Minibinder Design Against a Knr4/Smi1-like Domain-Containing Protein

The target is a Knr4/Smi1-like domain-containing protein from Actinomycetes.

Target sequence: MTAELQRVVDELRAAMSGQSEWRMMNSLPAGARRDELGSALPASYREFLEVVNGATCGDVTVFGVPTVDGMQFHADPVPGAAVVLGRDEWFCCGVIADEPFFVNRATGEVWYFPDTGVQWWMSSSFERAADDFTSFFLRWVAGPEYVRLSATGRDDQWADLLSHVGRLEQGPAE

Starting binder sequence: MRRRRRIAYAQAVARKLPNGKYSVRFTAFVFDEDDDEFELAVEYLEASSFEEIEREFEEFLEEALS

Modelled complex:
């Protein structure tokens, strides 16, 4: 667990508790206890769960312990898909809207489907977002790259929260 | 006969419009324990206030579980 991740999560939790609309529509629950974390979880994702046991951040849902095992069907091969996944290589850690993102079990990297106009299993665009899950959360989910993850990420309630705490710079209204 | 369902995850995304209203999308991913399968529920609405969004989201989740 990095000190930066804990600090940022605590800052976001504090901001959310000060405004009920942000708390109601977003969630950063307490970290999982170590005895709740199975040995099969990728280390990169497991370290994140010790700080936040899943998260709802606007358009992004990071699965927590109660949910994640049931979501691994996203890694199953789909007939005709351009990208062939597999549970032995890819672990589904959450969704952007209803599109999954994954940790690579071998590298700890986080990969996603950036192509928003295509059903994700038919997309040939499968790209690395971050070197580990902490970096993914800090830069993409709770940072400047949120606008690239979500079609509403420029100006939804999560973007507003991020701007309020200084993690997302809002441009001039046009 | 009552379905055994639980919410696996849910989202409410709201974007403030120039007229002061909100463009809202709700998502719930529901696990049906009887069928051992997931179902996605999605609803779009326009709301006039946070209080309306909160009320509508609670109703959306209740409906998704029924």
């Amino acid at each position: 667990m990095t000190a930066e991740l804990q600090r940022v999560v605590d800052e976001l939790r504090a901001a959310m508790s000060g405004q009920s609309e942000w708390r109601m529509m977003n969630s950063l629950p307490a970290g999982a206890r170590r005895d709740e974390l199975g040995s099969a979880l990728p280390a990169s994702y497991r370290e994140f769960l010790e700080v936040v046991n899943g998260a709802t951040c606007g358009d992004v849902t990071v699965f927590g312990v109660p949910t994640v095992d049931g979501m691994q069907f996203h890694a199953d091969p789909v007939p005709g898909a351009a990208v062939v996944l597999g549970r032995d290589e890819w672990f589904c850690c959450g969704v952007i809207a209803d599109e999954p993102f994954f940790v690579n079990r071998a590298t700890g990297e986080v990969w996603y489907f950036p192509d928003t106009g295509v059903q994700w299993w038919m997309s040939s665009s499968f790209e690395r977002a971050a070197d580990d899950f902490t970096s993914f959360f800090l830069r993409w989910v709770a940072g400047p790259e949120y606008v690239r993850l979500s079609a509403t990420g420029r100006d939804d309630q999560w973007a507003d929260l991020l701007s309020h705490v200084g993690r997302l710079e809002q441009g001039p209204a046009e | 006969m009552r379905r055994r369902r639980r919410i696996a995850y849910a989202q409410a995304v709201a974007r403030k419009l120039p007229n002061g209203k909100y463009s809202v999308r709700f998502t719930a991913f529901v696990f049906d324990e009887d069928d051992d399968e997931f179902e996605l529920a999605v609803e779009y609405l326009e709301a006039s206030s946070f209080e309306e969004i909160e009320r509508e989201f609670e109703e959306f989740l209740e409906e998704a579980l029924s």

Everything said below about structure and binding came from computed models of the complex and the scores of their interfaces, not from laboratory measurement.

The first step combined two mutations: tyrosine 9 to histidine and phenylalanine 57 to methionine. Tyr9, on the binder's first strand, packed against the target's Thr61, Phe63, Met71 and Val95, while Phe57, on the helix, had no steady target contact. The pair was predicted to destabilize the complex strongly, so the starting design remained the current lead. Neither new side chain could be placed reliably. Histidine is smaller and more polar than tyrosine, which may suit this largely hydrophobic patch less well, but the two mutations were not separated.

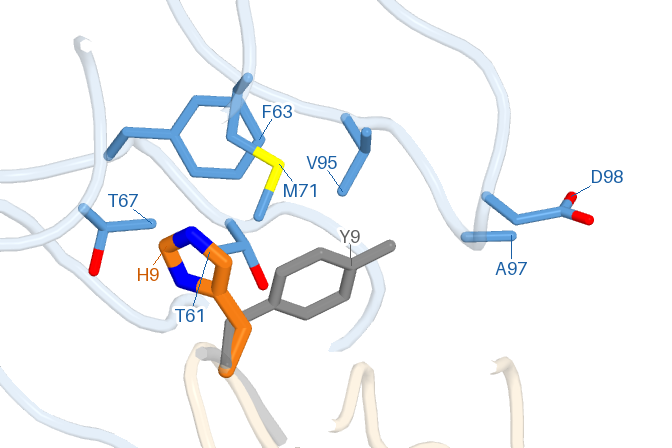
Close-up of tyrosine 9 to histidine on the earlier design's pose, with the old side chain gray, the new one orange, and target residues including Thr61, Phe63, Met71 and Val95 blue. Only one of the repeated predictions is pictured each time, with dashes for its possible hydrogen bonds; some don't hold up in repeat predictions, and the text doesn't count them.

Next came glutamine 11 to arginine, two residues along the same strand. Gln11 hydrogen-bonded to the target's Thr61 and to the backbone of Asp59 and Ala97, and it also packed on Ala97. The mutation was predicted to diminish binding severely, and the lead was kept. The model gave no dependable position for Arg11. Charge alone does not explain this, since an acidic residue, Asp59, was close by.

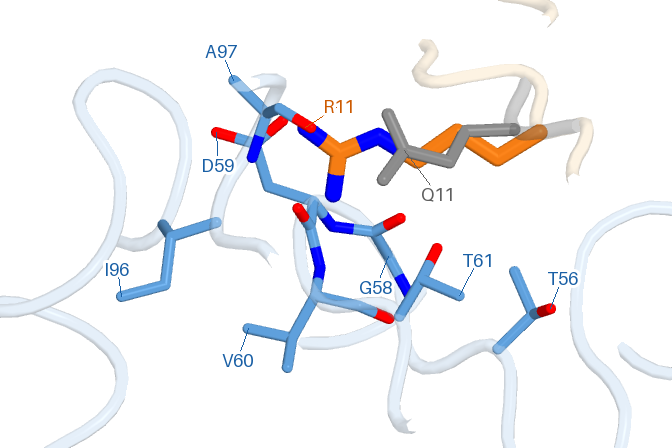
Close-up of glutamine 11 to arginine on the earlier design's pose, with target residues including Thr56, Asp59, Thr61 and Ala97.

Step three changed alanine 12 to glutamate. Ala12 sat on the first strand, where its backbone hydrogen-bonded to the target's Gln157. A large loss of binding was predicted, and the lead did not change. Glu12 had no trustworthy placement. A likely reason is that a longer, charged side chain was poorly suited to a spot occupied by a small, uncharged one.

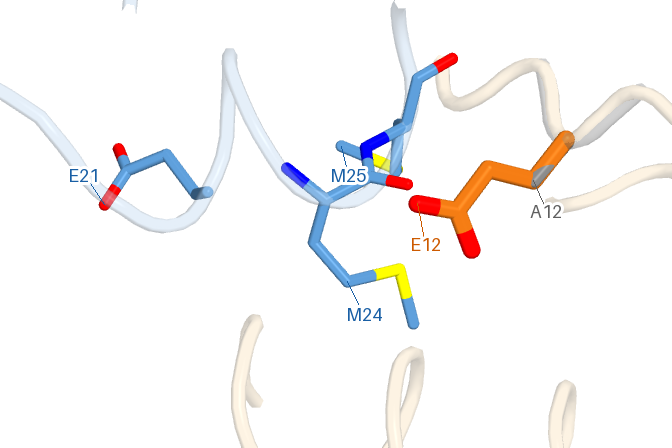
Close-up of alanine 12 to glutamate on the earlier design's pose, with the target's Glu21, Met24 and Met25.

The fourth step paired tyrosine 9 to tryptophan with phenylalanine 38 to methionine. Tyr9 still had its four packing partners, and Phe38, on the third strand, packed on the target's Met71 and Phe73. Together the mutations were predicted to destabilize the complex badly, and they were dropped. The binder settled in a different pose, in which Trp9 held no steady contact and Met38 packed on the target's Met24. Tryptophan is bulkier than tyrosine and may not have fitted, though either mutation could have caused the shift.

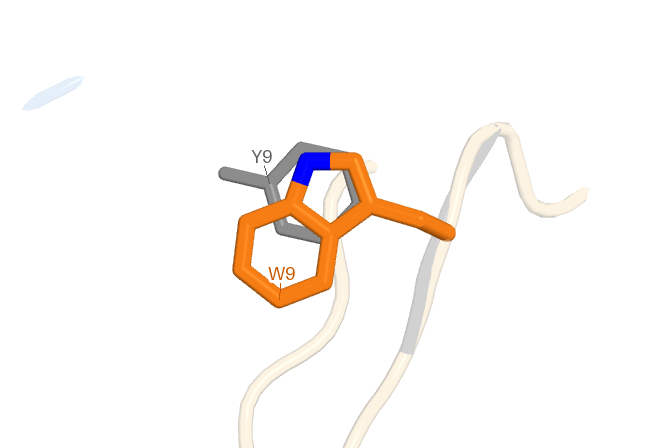
Close-up of tyrosine 9 to tryptophan, with the old binder laid onto the new pose and no target residue close enough to be drawn.

Phenylalanine 38 to leucine was then tried alone, replacing the ring that packed on the target's Met71 and Phe73. It was predicted to diminish binding greatly, so Phe38 stayed. Leu38 kept Phe73 but lost Met71. Elsewhere, Gln11 lost its bond to the backbone of Ala97, and the binder's Val13 no longer packed on Asp59 or Thr152. Leucine's smaller, non-aromatic side chain probably filled the site less well.

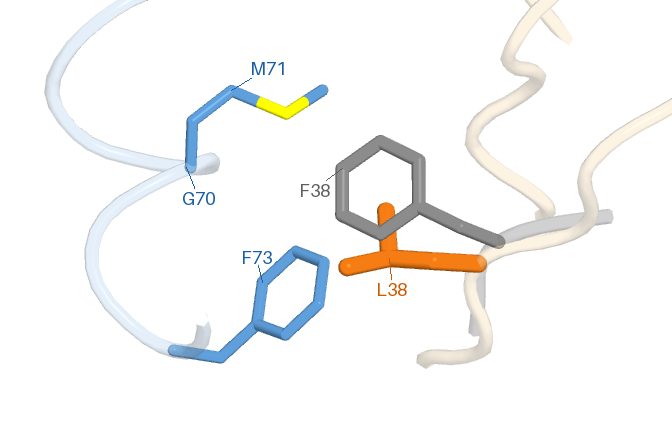
Close-up of phenylalanine 38 to leucine, with the target's Gly70, Met71 and Phe73.

Step six returned to position 9 with a single mutation, tyrosine 9 to asparagine. The residue being replaced packed on Thr61, Phe63, Met71 and Val95 of the target. The complex was predicted to be strongly destabilized, and the lead stood. Asn9 could not be placed with confidence. Asparagine is small and polar and has no ring, so it probably could not replace tyrosine's packing.

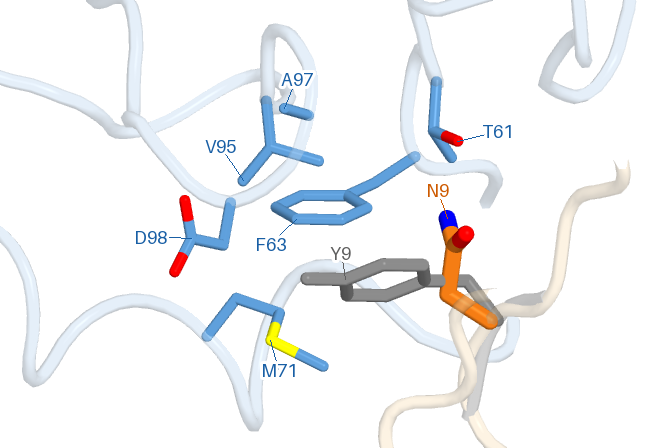
Close-up of tyrosine 9 to asparagine on the earlier design's pose, with target residues including Thr61, Phe63, Met71 and Val95.

Glutamine 11 to phenylalanine followed. In the current lead, Gln11 was still bonded to the target's Thr61 and to the backbone of Asp59 and Ala97. Binding was predicted to fall sharply, and glutamine was retained. Phe11 had no reliable position. Phenylalanine cannot form side-chain hydrogen bonds of the kind glutamine made, which is a plausible reason for the loss.

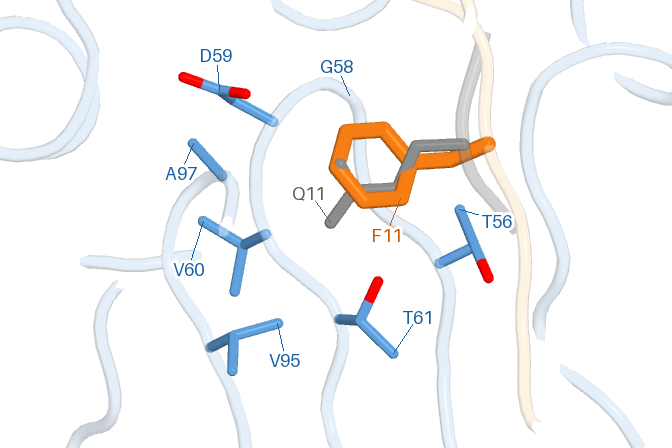
Close-up of glutamine 11 to phenylalanine on the earlier design's pose, with target residues including Asp59, Thr61, Val95 and Ala97.

The eighth step joined alanine 8 to arginine with tyrosine 9 to lysine. Ala8 only grazed the target's Thr67 and Met71, whereas Tyr9 packed on its usual four residues. The double mutation was predicted to be heavily destabilizing, and neither change was carried forward. No firm placement emerged for either residue. Two added positive charges beside a mostly hydrophobic patch may have been unfavorable, but their separate effects are unknown.

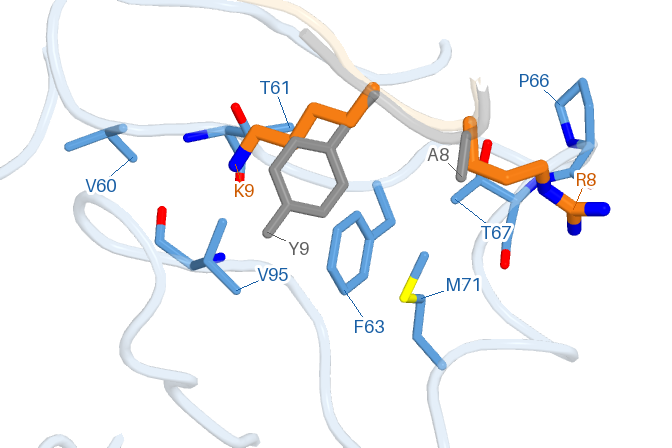
Close-up of alanine 8 to arginine and tyrosine 9 to lysine on the earlier design's pose, with target residues including Thr61, Phe63, Thr67, Met71 and Val95.

Tyrosine 9 to leucine and alanine 12 to valine were made together next. Tyr9 supplied packing, and Ala12 supplied a backbone hydrogen bond to the target's Gln157. The prediction was again a large drop in binding, leaving the lead as it was. Neither Leu9 nor Val12 was positioned dependably. Leucine is hydrophobic but lacks tyrosine's ring, and valine is bulkier than alanine; either difference might have mattered.

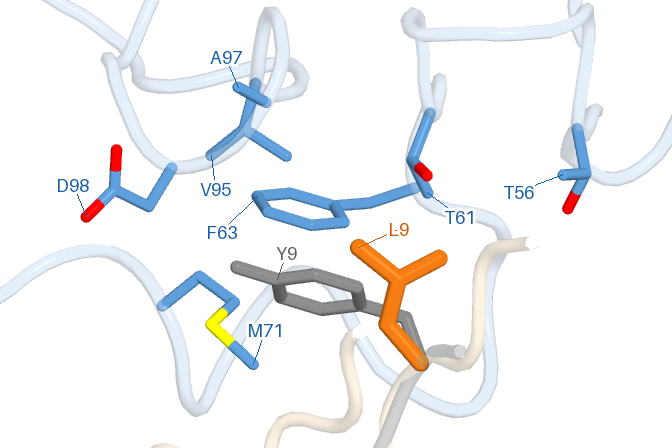
Close-up of tyrosine 9 to leucine on the earlier design's pose, with target residues including Thr61, Phe63, Met71 and Val95.

Step ten combined arginine 15 to tyrosine with glutamate 54 to methionine. Arg15, on the first strand, packed on and formed a salt bridge with the target's Asp155; Glu54, on the helix, packed on the target's Met24. The pair was predicted to destabilize the complex greatly and was set aside. The pose changed: Tyr15 now hydrogen-bonded to Asp98 and packed on Asp98 and Gln119, while Met54 touched nothing steadily. Loss of arginine's positive charge near Asp155 may have contributed.

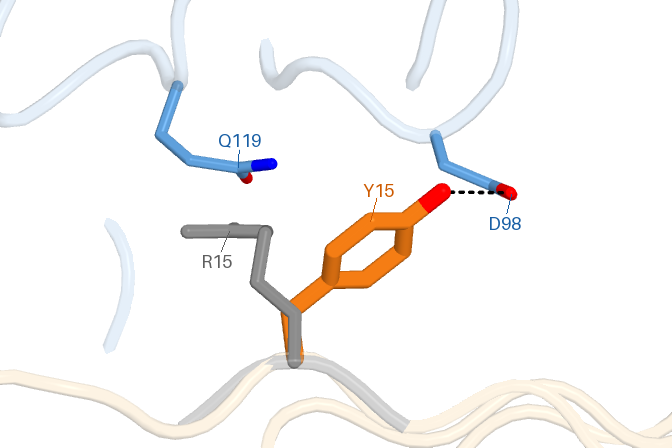
Close-up of arginine 15 to tyrosine, with the old binder laid onto the new pose and the target's Asp98 and Gln119 drawn.

The following step paired alanine 12 to phenylalanine with phenylalanine 38 to valine. Ala12 offered its backbone bond to Gln157, and Phe38 packed on Met71 and Phe73 of the target. A severe loss of binding was predicted, and the lead was unchanged. Neither new residue had a credible placement. The mutations put a large ring where a small residue had been and removed a ring elsewhere, so the fault cannot be assigned to one of them.

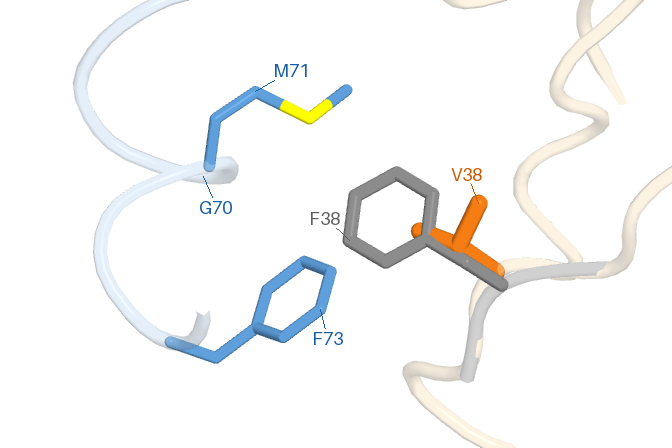
Close-up of phenylalanine 38 to valine on the earlier design's pose, with the target's Gly70, Met71 and Phe73.

Step twelve was threonine 27 to serine, on the second strand. Thr27 had no steady contact with the target. This mutation was predicted to stabilize the complex, and the serine variant became the current lead. Ser27 hydrogen-bonded to the target's Asp98, as did Tyr9, and Arg25 moved its salt bridge from Asp59 to Asp98. Gln11 lost its bond to the backbone of Ala97, and Val13 its packing on Thr152. Serine keeps threonine's hydroxyl but is smaller, which may have allowed the closer approach.

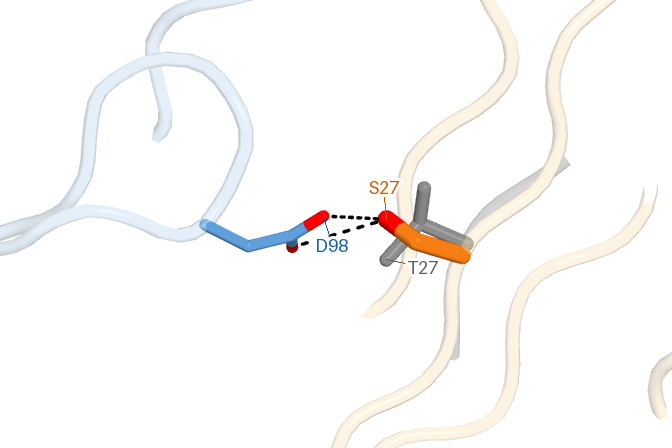
Close-up of threonine 27 to serine, with the target's Asp98.

On this new lead, glutamine 11 to arginine was tried again, now with tyrosine 22 to arginine. Gln11 hydrogen-bonded to the target's Thr61 and the backbone of Asp59, while Tyr22, on the second strand, had no steady contact. The pair was predicted to boost binding, and both mutations were carried forward. Arg11 formed salt bridges with Asp59 and Asp98, packed on Thr56, Gly58 and Asp59, and bonded to Thr61; Arg22 formed a salt bridge with Glu21. Arg15 lost its salt bridge with Asp155, and the binder's Phe50 its packing on Met25. Opposite charges probably helped. Arg11 had failed in the starting design, but whether Ser27, Arg22 or both made the difference was not tested.

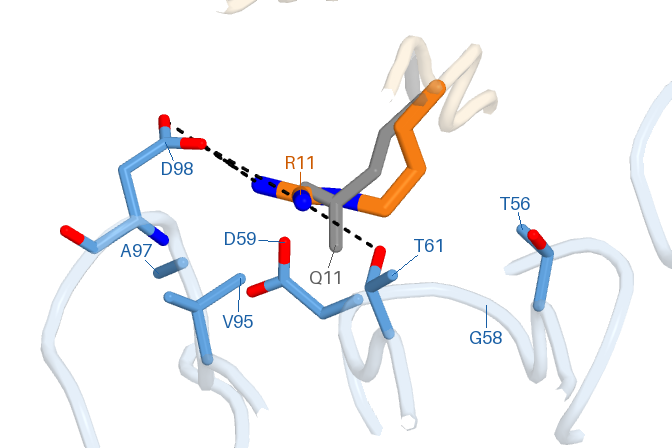
Close-up of glutamine 11 to arginine, with target residues including Thr56, Asp59, Thr61 and Asp98.

Step fourteen brought phenylalanine 38 to histidine and phenylalanine 50 to valine. Phe38 packed on the target's Met71 and Phe73; Phe50, on the helix, packed on Ser20, Glu21 and Met24. Together they were predicted to destabilize the complex strongly, and the lead was kept. Neither replacement was placed reliably. Both are smaller than phenylalanine, so lost packing is a reasonable suspicion, with the blame undivided.

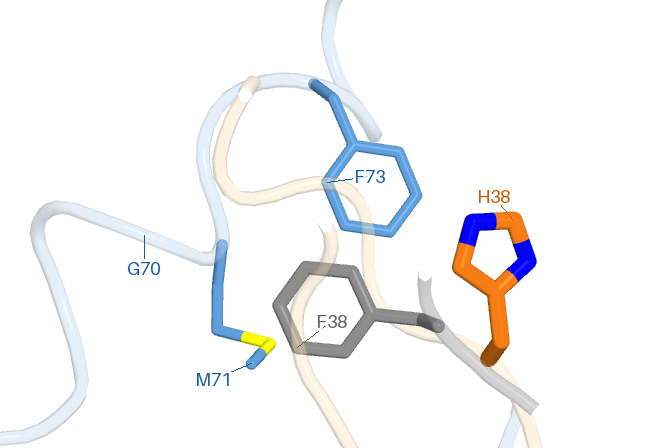
Close-up of phenylalanine 38 to histidine on the earlier design's pose, with the target's Gly70, Met71 and Phe73.

Phenylalanine 38 to histidine then reappeared, this time with glutamate 33 to lysine. Glu33 lay in a loop without steady target contact, and Phe38 still packed on Met71 and Phe73. Predicted binding was essentially unchanged, so the lead was not replaced. His38 kept Phe73 but not Met71, which was now packed by the binder's Tyr9 and Phe31; Phe31 also reached Gly70. These new contacts may have offset the loss. Lys33 touched nothing steadily.

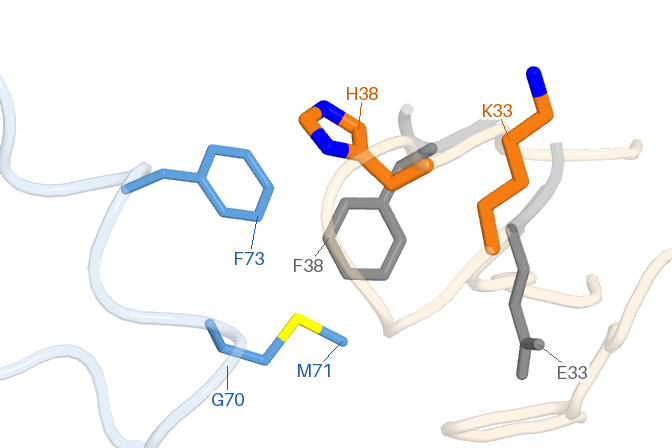
Close-up of glutamate 33 to lysine and phenylalanine 38 to histidine, with the target's Gly70, Met71 and Phe73.

Asparagine 19 to serine was a loop mutation at a residue with no steady target contact. It was predicted neither to stabilize nor to destabilize the complex noticeably, and the lead stayed the same. Ser19 made no steady contact either, consistent with a position away from the interface.

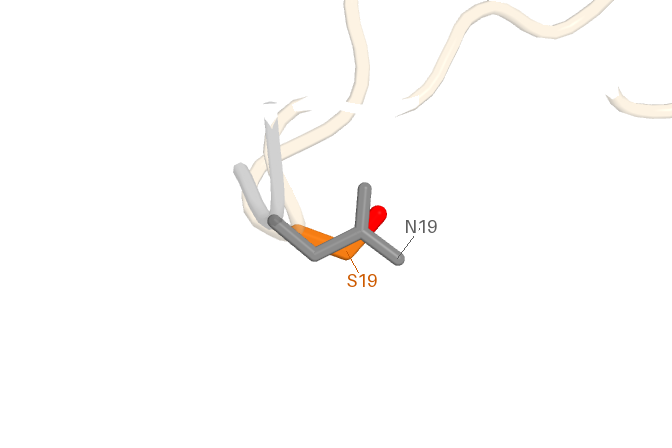
Close-up of asparagine 19 to serine, with no target residue close enough to be drawn.

Next, arginine 15 to phenylalanine was tested alone. In the current lead, Arg15 packed on the target's Thr152, Asp155 and Asp156. The mutation was predicted to diminish binding drastically, and arginine was kept. Phe15 had no dependable placement. A neutral, hydrophobic ring probably suits two aspartates less well than a positive charge does.

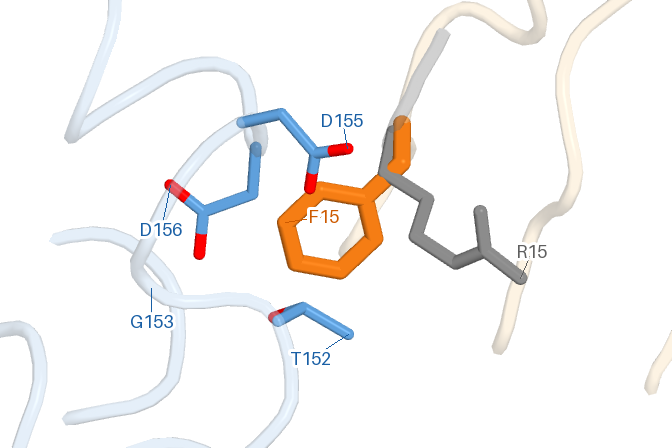
Close-up of arginine 15 to phenylalanine on the earlier design's pose, with the target's Thr152, Gly153, Asp155 and Asp156.

The next step put glutamine back in place of arginine 11 and changed phenylalanine 38 to tyrosine. Arg11 held its salt bridges to Asp59 and Asp98, its bond to Thr61 and its packing; Phe38 packed on Met71 and Phe73. The pair was predicted to be strongly destabilizing, so the lead survived. Gln11 and Tyr38 both lacked steady contacts, and Ala12 and Phe50 lost packing on Met25 and Ser20, respectively. Losing arginine's charge may have hurt, but tyrosine 38 could also be responsible.

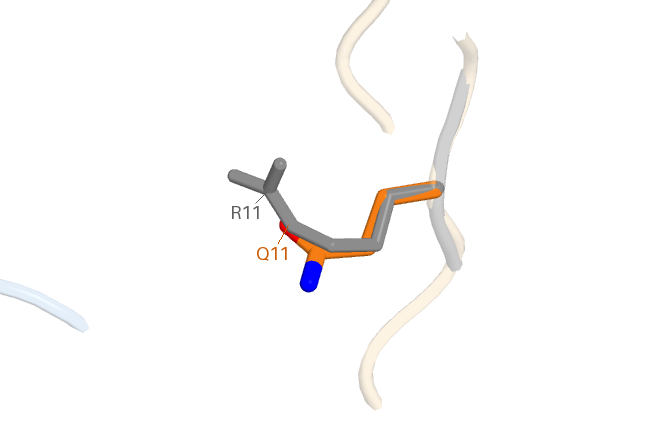
Close-up of arginine 11 to glutamine, with the old binder laid onto the new pose and no target residue close enough to be drawn.

Alanine 10 to lysine, on the first strand, came next. Ala10 made only marginal contact with the target's Thr56. Binding was predicted to weaken greatly, and the mutation was rejected. Lys10 brushed Thr56 and Thr61. Meanwhile, Tyr9 lost its bond to Asp98, and Arg11 lost its packing on Thr56 and its bond to Thr61, despite gaining contact with Ala97; Phe50 regained Met25. The longer, charged lysine may have disturbed its neighbors.

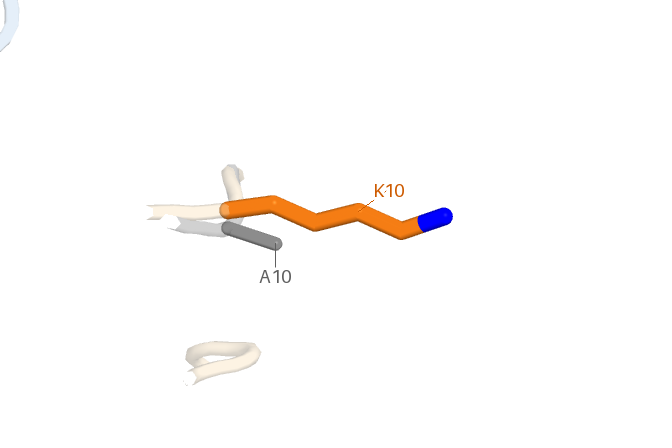
Close-up of alanine 10 to lysine, with no target residue close enough to be drawn.

The best design overall was therefore the lead from step thirteen, carrying Arg11, Arg22 and Ser27, and it was predicted to bind better than the starting design.

Final binder sequence: MRRRRRIAYARAVARKLPNGKRSVRFSAFVFDEDDDEFELAVEYLEASSFEEIEREFEEFLEEALS

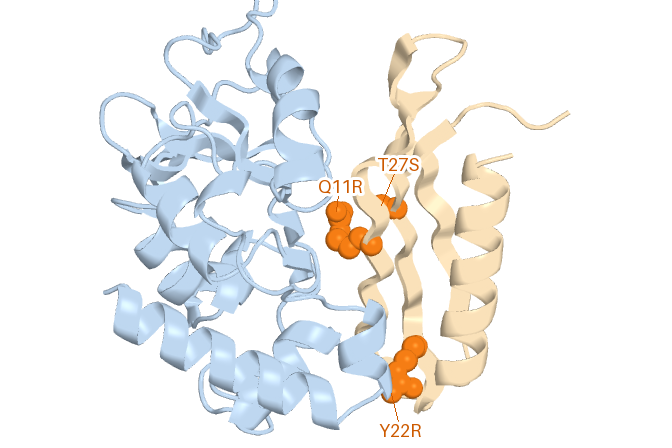
The whole final complex, with the target pale blue, the binder pale orange, and the side chains that differ from the start shown as orange spheres.

The predictions favor a binder whose first strand carries much of the interface. Position 9 favors tyrosine, which packs on the target's Thr61, Phe63 and Val95 and bonds to Asp98; asparagine failed alone, and histidine, tryptophan, lysine and leucine failed in combinations. Position 11 favors arginine facing Asp59 and Asp98, but only in the later design, not in the original one. Position 12 favors small alanine: glutamate failed alone, and valine and phenylalanine failed alongside other mutations. Position 15 favors arginine near Asp155 and Asp156. Lysine at position 10 is best avoided.

On the second strand, serine 27 is favored for its bond to Asp98, and arginine 22 may help through Glu21, though it was never tested alone. On the third strand, phenylalanine 38 suits Met71 and Phe73; leucine was much worse, while histidine was tolerated once, together with lysine 33. On the helix, phenylalanine 50 packs on Ser20, Glu21 and Met24, and its loss to valine remains suspect rather than proven harmful. In short, the models favor aromatic side chains over the hydrophobic patch, positive charge beside the aspartates, and little added bulk at the small positions between them.